The target was the bacterial conjugal transfer protein TraB, or possibly one domain of it: MSSPAAKDRATGNEQTVSNESILKIAKEIAVKFIEVGRITPASFDRDFKNIHTTIEAAVGKEQQ

The starting binder was an antibody Fv: VH: QVQLQQSGPRLVRPSQTLSLTCAISGDSITNPGMLWSWIRQSPSRGLEWLGRTYYFGMWLNDYAVSVKSRITVNPDTSRNQFTLQLNSVTPEDTALYYCARTHIFRKYFGIWGQGTLVTVSS VL: QSALTQPASVSGSPGQSITISCTGTSSEMADDEGLSWYQQHPDKAPKVLLYEVSKRISGVSSRFSGSKSGNTASLTISGLQAEDQADYHCSSYVSISRSVFGGGTKLTVL

In silico complex, binder last:
């Protein structure tokens, strides 16, 4: 029933986290890391992947 | 069950540092996507978010503008807890202090500590 | 940070419906995903009721509903019961760097 698709399409018993929500959060964290000097153009691909992977792990935790 | 257990002194003198601890059971302070906040409540100001710490490959902190110059929130990974330090307190800092956890996808304070009433007076 | 504005108190009789408003600036209320409501009984920590404007936490009665128009969110409690007498708080997760609360509303059930 559920998928990582947009939560506005989810009905039934439980809600899921959409890919759009994951990317929105990843953007927010990446902006924060850029502001504090932890992400540079040279490190962006690696650091964004790490942020995205961490957020995906949080999705699994939220859904138990 | 995830629980937040608070501890710390309930009486602090003006100009001193208020220090409180929030111990976490049933979850890890490094759990991805969790934000760890301090919130206080007084009759005159209601609930007031003070700041948070969180881990995304490194520790980050954010603080409310009203207390930013005086506040520190520190994680302690080895003890699975986080602390509030509020420097240079005045009687206006008298409040019921809560710690709370937020899941970044749901953006609400879902788990709260029991509350600690801190009085700042001579 | 500016507090979100709520009425200081509201009241209703058992069986009635009441609505509590919560108003902030456009920046504070920009994202529905950050808007949540809490119930707080005396001497207890707040307990989340609704998130993302209108979504109920598991176990929360369908008597509790939420809506938002512009910069004003509303919590509606239908079929008031004595145990609904409590303080109610709205909150906005503005960004990872900032959360804000409303001033709180005391609900009296007459």
């Amino acid at each position: 029933m559920s998928s990582p698709a947009a939560k506005d399409r989810a009905t039934g018993n439980e809600q899921t986290v959409s890919n759009e929500s994951i990317l929105k959060i990843a953007k927010e964290i990446a902006v924060k890391f850029i502001e504090v000097g932890r992400i540079t153009p040279a490190s962006f691909d690696r650091d964004f992947k790490n942020i995205h992977t961490t957020i995906e792990a949080a999705v699994g935790k939220e859904q138990q | 069950q995830v629980q937040l257990q608070q501890s710390g002194p309930r009486l602090v003198r003006p100009s001193q540092t208020l220090s409180l601890t929030c111990a976490i059971s049933g979850d890890s302070i490094t759990n991805p996507g969790m934000l760890w906040s301090w919130i206080r409540q007084s009759p005159s100001r209601g609930l007031e978010w003070l700041g948070r710490t969180y881990y995304f490959g490194m520790w980050l902190n954010d603080y409310a503008v009203s207390v930013k110059s005086r506040i520190t929130v520190n994680p302690d990974t080895s003890r699975n807890q986080f602390t509030l330090q509020l420097n240079s307190v005045t009687p206006e800092d008298t409040a019921l202090y809560y710690c709370a956890r937020t899941h970044i996808f749901r953006k609400y304070f879902g788990i709260w500590g029991q509350g600690t009433l801190v009085t700042v007076s001579s | 940070q500016s507090a979100l504005t709520q009425p200081a108190s509201v009241s209703g009789s058992p069986g009635q419906s009441i609505t509590i408003s919560c108003t902030g600036t456009s920046s504070e209320m920009a994202d529905d995903e950050g808007l949540s409501w809490y119930q707080q009984h005396p001497d207890k920590a707040p307990k989340v009721l609704l998130y993302e404007v209108s979504k109920r936490i598991s176990g929360v009665s369908s008597r509790f509903s939420g809506s938002k128009s512009g910069n004003t969110a509303s919590l509606t409690i239908s079929g008031l019961q004595a145990e609904d007498q409590a303080d109610y708080h709205c909150s906005s997760y503005v960004s990872i760097s900032r959360s804000v609360f409303g001033g709180g509303t005391k609900l009296t059930v007459l």

The site was a largely helical surface, with hydrophobic residues such as Ile25, Ile29, Phe33, Ile55 and Val59 among charged ones such as Lys24, Glu28, Lys32 and Glu62. Target residues carry no prefix here, while H: and L: mark the antibody's heavy and light chains, each numbered sequentially.

At the start, H:Phe105 in CDR-H3 lay against Val17, Ile22, Ile25, Ile55, Ala58 and Val59. From CDR-H2, H:Phe56, H:Met58 and H:Leu60 gathered around Phe33. Salt bridges joined H:Asp62 to Lys32 and L:Asp31 to Lys24.

All structures and binding changes were computed, not measured, and reflect a prediction model's assessment of each interface. Each design was built on the current lead, initially the starting antibody.

## Design 1: H:Ile104

We began with leucine in place of H:Ile104, a CDR-H3 residue resting on Ile25. The mutation likely left complex formation unaffected and was not kept. Leucine rested on Ile25 too, suggesting that either branching pattern could cover this hydrophobic spot.

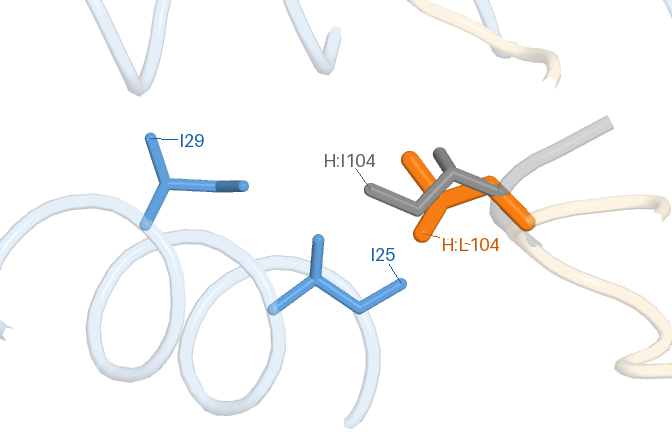
Leucine (orange) in place of H:Ile104 (gray), with the target's Ile25 and Ile29 in blue. The close-ups each come from a single predicted structure, whose polar contacts are dashed; the text counts only contacts that most of the models share.

## Design 2: H:Asn31, H:Tyr54 and H:Asn61

Next came glutamine in place of H:Asn31 in CDR-H1, with isoleucine in place of H:Tyr54 and leucine in place of H:Asn61 in CDR-H2. H:Asn31 had grazed Lys61, and the other two Lys32. Affinity was estimated to be close to that of the current lead, which stayed. The pose shifted, glutamine settled against Lys61 and H:Pro32 reached Ala58, while neither new CDR-H2 residue held a contact.

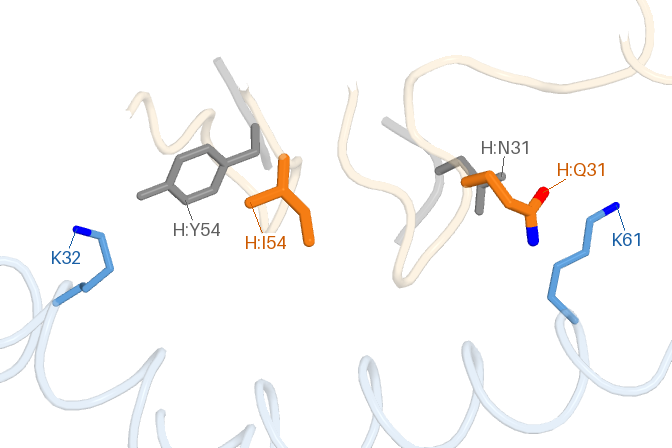
Glutamine in place of H:Asn31 and isoleucine in place of H:Tyr54, with Lys32 and Lys61.

## Design 3: H:Arg106, L:Ser95 and L:Ser99

This design put lysine in place of H:Arg106 in CDR-H3 and, in CDR-L3, asparagine in place of L:Ser95 and threonine in place of L:Ser99. The arginine had brushed Val17 and L:Ser95 had brushed Glu28; L:Ser99 had no regular partner. We would expect binding just as tight as the current lead's, and nothing was kept. Lysine only skimmed Gln15 and Glu62, and neither light-chain replacement engaged the target.

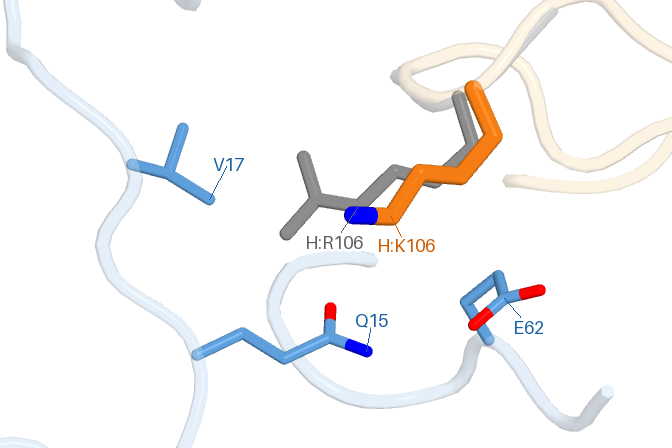
Lysine in place of H:Arg106, with Gln15, Val17 and Glu62.

## Design 4: L:Lys55

In CDR-L2, asparagine went in place of L:Lys55, which had no lasting target contact. This likely made no difference to complex formation, so the current lead stood. Asparagine found no partner either, which probably explains why losing the charge mattered little.

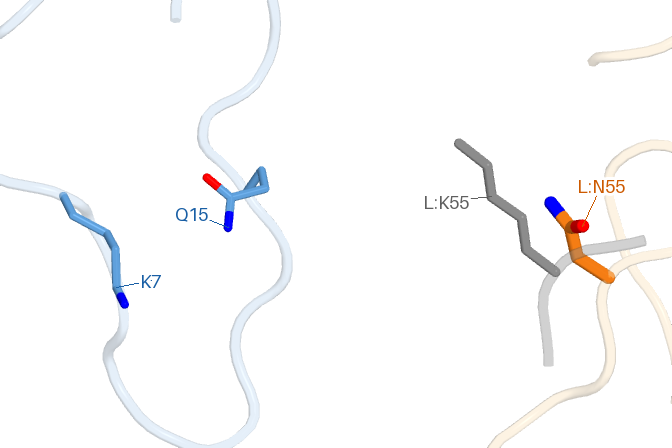
Asparagine in place of L:Lys55, with Lys7 and Gln15.

## Design 5: H:Asn31

Glutamine in place of H:Asn31, which had just reached Lys61, now appeared alone. Estimated affinity was near the current lead's, and asparagine stayed. The longer side chain lay against Lys61, while H:Phe105 picked up Ser21 and H:Arg106 hydrogen-bonded to Gln15. These extra contacts apparently added little.

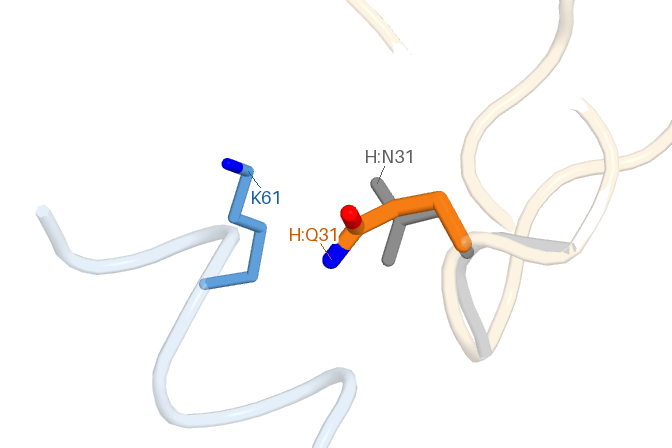
Glutamine in place of H:Asn31, with Lys61.

## Design 6: H:Leu60

Here we had isoleucine in place of H:Leu60, which leaned on Phe33. The variant would be expected to bind about as tightly as the current lead and was set aside. Isoleucine touched Lys32 as well as Phe33, but a side chain of the same size probably buried little more surface.

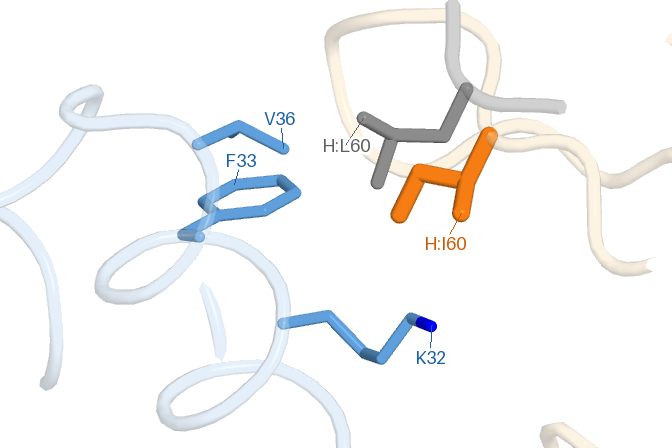
Isoleucine in place of H:Leu60, with Lys32, Phe33 and Val36.

## Design 7: H:Arg106

Lysine in place of H:Arg106, which had lightly touched Val17, was then tried by itself. It likely neither helped nor hindered complex formation, and arginine remained. Lysine lay against Glu62, and in this setting the two positive side chains seemed interchangeable.

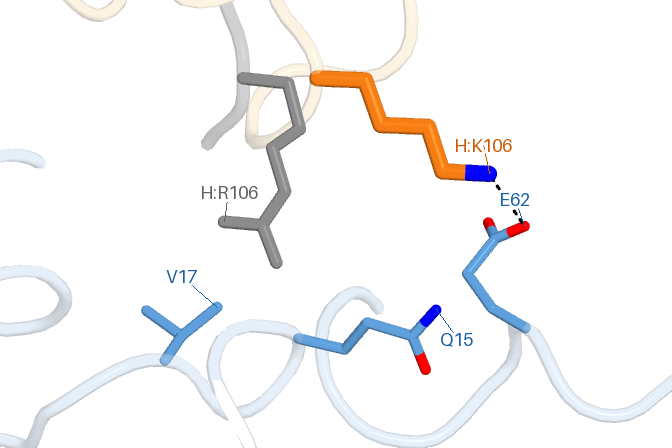
Lysine in place of H:Arg106, with Gln15, Val17 and Glu62.

## Design 8: H:Phe105

Tyrosine in place of H:Phe105 added a hydroxyl to the ring seated among Val17, Ile22, Ile25, Ile55, Ala58 and Val59. Affinity was estimated to be far higher, and this design became the current lead.

Tyrosine gave up Ile55 and Ala58, gained Ser21 and hydrogen-bonded to the backbone of Ser18. Nearby, H:His103 reached Val59, and H:Lys107 no longer sat close to the like-charged Lys24. The hydroxyl plausibly supplied a polar anchor while the ring kept much of its hydrophobic packing.

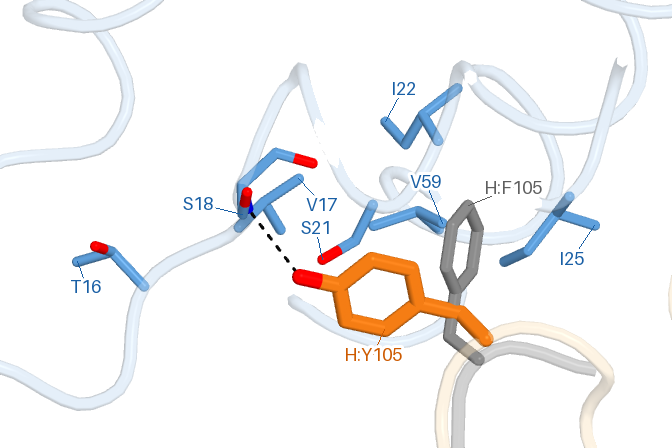
Tyrosine in place of H:Phe105, with Val17, Ser18, Ser21, Ile22, Ile25 and Val59.

## Design 9: H:Arg106 beside H:Tyr105

Lysine in place of H:Arg106 returned, but the arginine now lay against Glu62 in a salt bridge. We would expect weaker binding than the current lead's, and the mutation was dropped. Lysine kept the bridge. However, H:Tyr105 lost its Ser18 bond, and H:His103 lost Val59 and its bond to the Ala58 backbone, as both made new contacts with Glu62. The cost therefore seemed indirect and dependent on the surrounding loop.

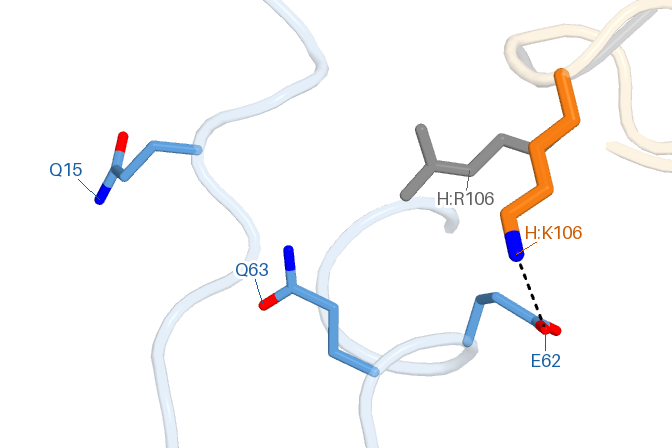
Lysine in place of H:Arg106, with Gln15, Glu62 and Gln63.

## Design 10: H:Lys107, L:Lys55 and L:Ile96

This design combined tyrosine in place of H:Lys107, aspartate in place of L:Lys55 and valine in place of L:Ile96. The lysines had grazed Ile25 and Gln15, respectively. L:Ile96, in CDR-L3, had covered Glu28, Ile29 and Lys32, with its backbone hydrogen-bonded to Glu28.

Together the mutations likely disfavored complex formation, and none was kept. Tyrosine still only grazed Ile25, and aspartate had no partner. In a shifted pose, valine kept the backbone bond but packed only against Lys32, and H:His103 lost contacts with Ala58, Val59 and Glu62. The shorter valine may have contributed, though it was never tested alone.

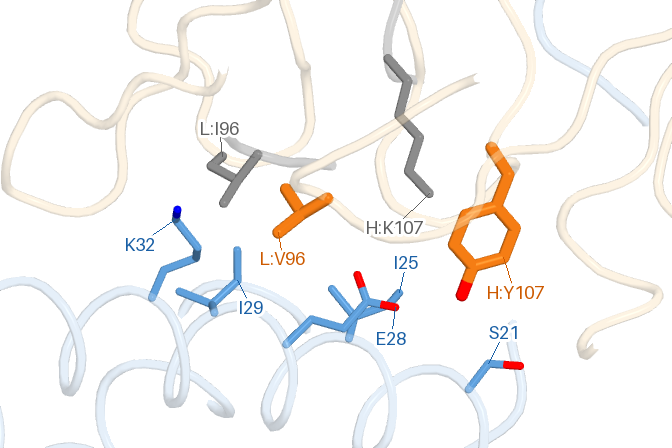
Valine in place of L:Ile96 and tyrosine in place of H:Lys107, with Ile25, Glu28, Ile29 and Lys32.

## Design 11: H:Tyr105

Asparagine went in place of H:Tyr105, which had bonded to Ser18 and contacted Val17, Ser21, Ile22, Ile25 and Val59. Estimated affinity fell far below the current lead's, so tyrosine stayed. The pose moved, and of those partners only Val17 and Val59 remained. A small polar amide presumably could not fill the hydrophobic space a ring had occupied.

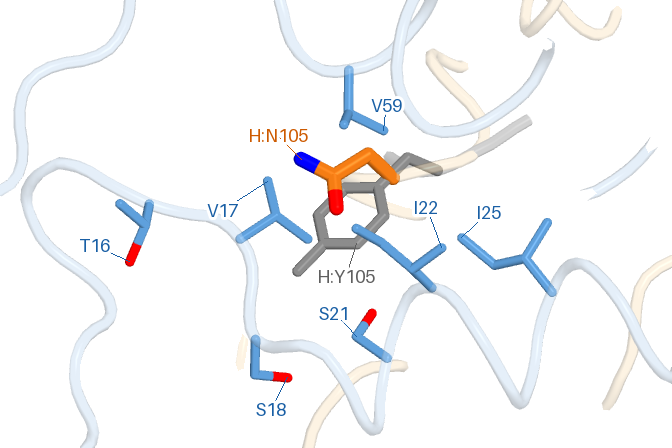
Asparagine in place of H:Tyr105, with Val17, Ser18, Ile22, Ile25 and Val59.

## Design 12: H:Gly57, H:Met58 and H:His103

Next were glutamate in place of H:Gly57, glutamine in place of H:Met58 and leucine in place of H:His103. Glycine had brushed Arg38, methionine had covered Phe33, Val36 and Arg38, and histidine had engaged Ala58, Val59 and Glu62. We would expect this variant to bind about as tightly as the current lead, which remained.

The pose shifted, glutamine and leucine made only glancing contacts, and H:Tyr105 traded Ser18, Ser21 and Ile22 for Ala58 and Glu62. New salt bridges, from H:Glu57 to Arg38 and L:Glu33 to Lys24, may have offset the losses, although H:Glu57 also approached the like-charged Asp47.

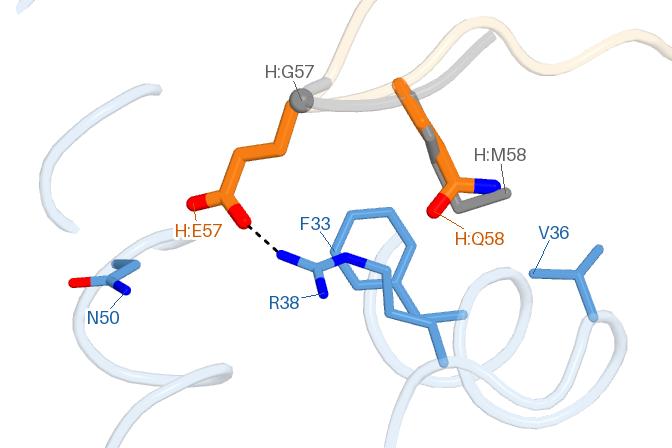
Glutamine in place of H:Met58 and glutamate in place of H:Gly57, with Phe33, Val36 and Arg38.

## Design 13: L:Tyr51

Threonine went in place of L:Tyr51, a framework residue without a consistent target contact. The mutation likely hindered complex formation and was discarded. Threonine had no partner either, so direct contacts did not explain the result. H:His103 lost contacts with Ala58, Val59 and Glu62, hinting that the tyrosine helped position CDR-H3.

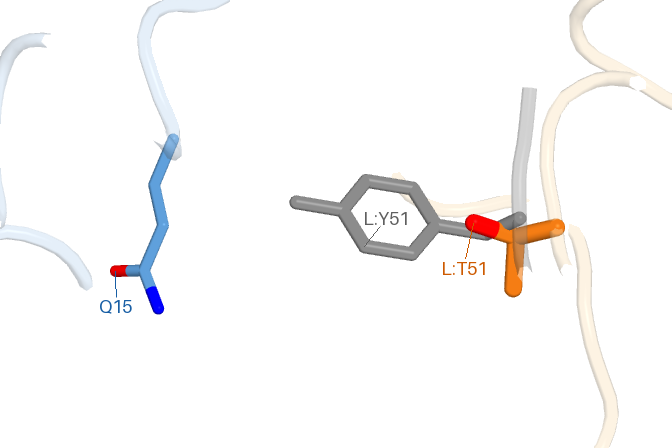
Threonine in place of L:Tyr51, with Gln15.

## Design 14: H:Arg106, L:Tyr93 and L:Ser95

Lysine in place of H:Arg106 now came with phenylalanine in place of L:Tyr93 and asparagine in place of L:Ser95. The arginine had bridged to Glu62, and both CDR-L3 residues had skimmed Glu28. Affinity was estimated to be lower than that of the current lead, which stood. The salt bridge disappeared, phenylalanine made no contact, and asparagine still skimmed Glu28. CDR-H3 lost its bonds to Ser18 and Ala58 as in design 9, so lysine may account for part of the decline.

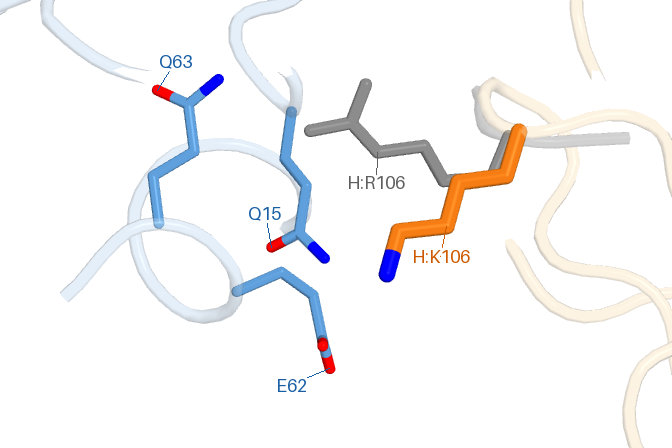
Lysine in place of H:Arg106, with Gln15, Glu62 and Gln63.

## Design 15: H:Leu60

Back in CDR-H2, phenylalanine went in place of H:Leu60, whose partner was Phe33. We would expect tighter binding, and this design became the current lead. The ring met both Lys32 and Phe33, in a shifted pose that cost H:Arg106 its packing against Glu62 and L:Ile96 its contact with Ile29. Isoleucine had reached the same pair without benefit in an earlier background, so the broad aromatic face was probably what counted.

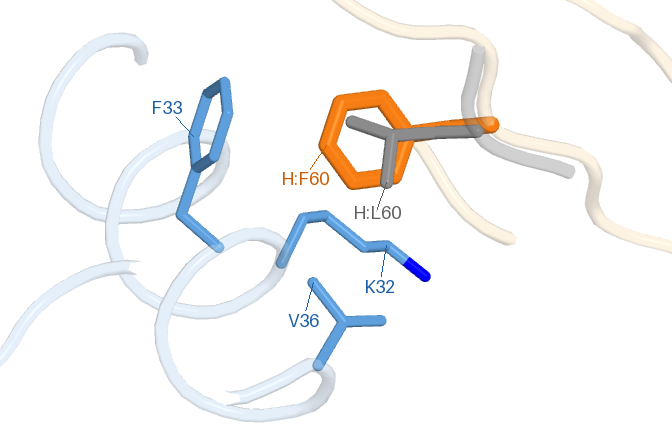
Phenylalanine in place of H:Leu60, with Lys32, Phe33 and Val36.

## Design 16: H:Tyr105

Phenylalanine in place of H:Tyr105 removed the hydroxyl from a residue still bonded to Ser18 and seated among Val17, Ser21, Ile22, Ile25 and Val59. This likely disfavored complex formation strongly, and tyrosine was retained. As the pose shifted, the ring left Ser18 and Ser21 and returned to Ile55 and Ala58. That mirrored design 8 and supported a role for the hydroxyl in this setting.

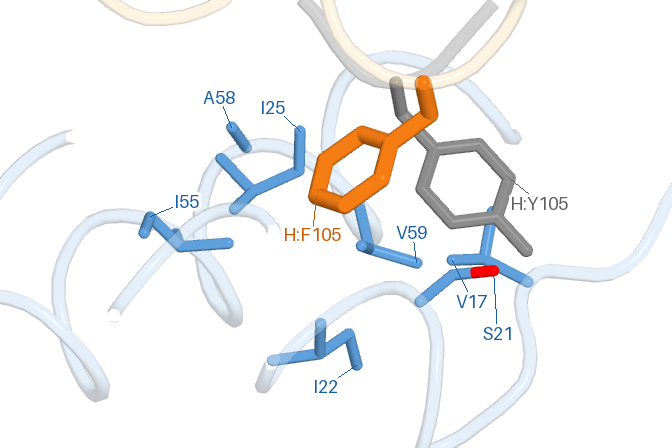
Phenylalanine in place of H:Tyr105, with Val17, Ser21, Ile25, Ile55 and Ala58.

## Design 17: H:Pro32, H:Gly33 and H:Tyr105

Phenylalanine in place of H:Tyr105 was now joined, in CDR-H1, by isoleucine in place of H:Pro32 and leucine in place of H:Gly33. Tyrosine had held Ser18 and its hydrophobic neighbors, proline had rested on Thr54, and glycine had scarcely reached Ala58. Affinity was estimated to be higher than the current lead's, and all three mutations were carried forward.

In a new pose, isoleucine covered Thr54 and Ala58, and leucine covered Ala58, Val59 and Glu62. Phenylalanine lacked the Ser18 bond but kept Ser21 and added Ile55. H:Phe56 reached Ile51, and hydrogen bonds joined H:His103 to Glu62 and L:Tyr93 to Glu28. Since phenylalanine alone had been so costly, the CDR-H1 pair apparently more than compensated, perhaps by burying more of the helix. Their separate contributions remained unknown.

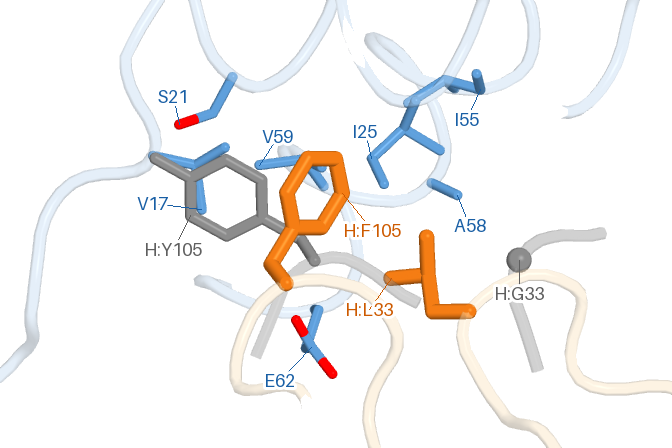
Phenylalanine in place of H:Tyr105 and leucine in place of H:Gly33, with Ser21, Ile55, Ala58, Val59 and Glu62.

## Design 18: H:Arg106

Threonine went in place of H:Arg106, which by now hydrogen-bonded to Gln15. We would expect binding just as tight as the current lead's, so arginine stayed. The pose shifted and threonine met Thr11, suggesting that a long, positive side chain was dispensable in this background.

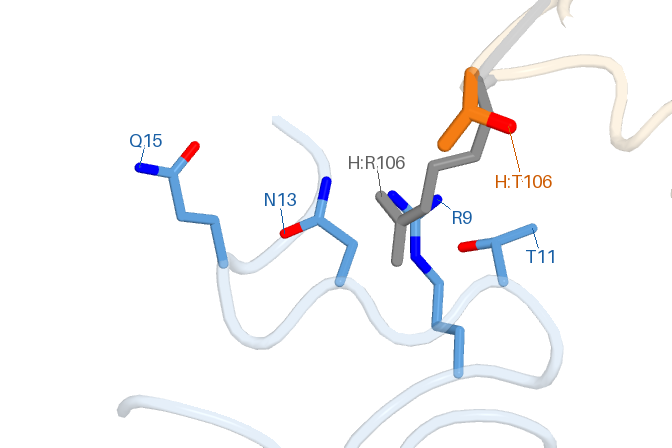
Threonine in place of H:Arg106, with Thr11 and Gln15.

## What the predictions favored

The best overall was design 17: VH: QVQLQQSGPRLVRPSQTLSLTCAISGDSITNILMLWSWIRQSPSRGLEWLGRTYYFGMWFNDYAVSVKSRITVNPDTSRNQFTLQLNSVTPEDTALYYCARTHIFRKYFGIWGQGTLVTVSS VL: QSALTQPASVSGSPGQSITISCTGTSSEMADDEGLSWYQQHPDKAPKVLLYEVSKRISGVSSRFSGSKSGNTASLTISGLQAEDQADYHCSSYVSISRSVFGGGTKLTVL

It carried isoleucine in place of H:Pro32, leucine in place of H:Gly33 and phenylalanine in place of H:Leu60. It was predicted to bind far better than the starting antibody, with a confidently modelled interface.

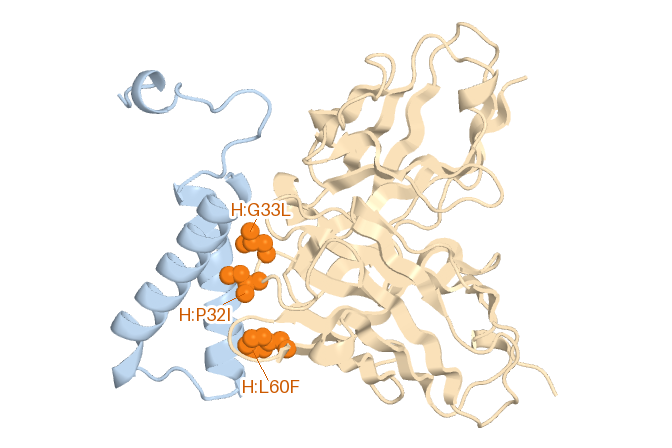
The final complex, with the target pale blue, the binder pale orange and side chains that differ from the start as orange spheres.

So what did TraB want from a binder? The predictions favored broad hydrophobic coverage of its helices: aromatic H:Phe56 and H:Phe60 with H:Met58 around Phe33, aliphatic H:Ile32 and H:Leu33 together from Thr54 to Glu62, and isoleucine or leucine at H:104 against Ile25. At H:105 they favored an aromatic ring. Tyrosine was much preferred with the original CDR-H1, while phenylalanine served with the bulkier loop, where tyrosine was not tried.

Polar partners surrounded that core in the best model, though their individual worth was not established. H:Asp62 and L:Ser97 met Lys32, L:Glu33 met Lys24, H:His103 met Glu62, and L:Tyr93 and the L:Ile96 backbone met Glu28. L:Tyr51 and H:Arg106 both reached Gln15.

The predictions argued against a small polar residue at H:105, threonine in place of L:Tyr51, and lysine at H:106 beside H:Tyr105. Shortening L:Ile96 was also suspect, though only as part of a combination. Swaps at the fringe brought no predicted gain, and a mutation's effect in one background did not always carry over to another.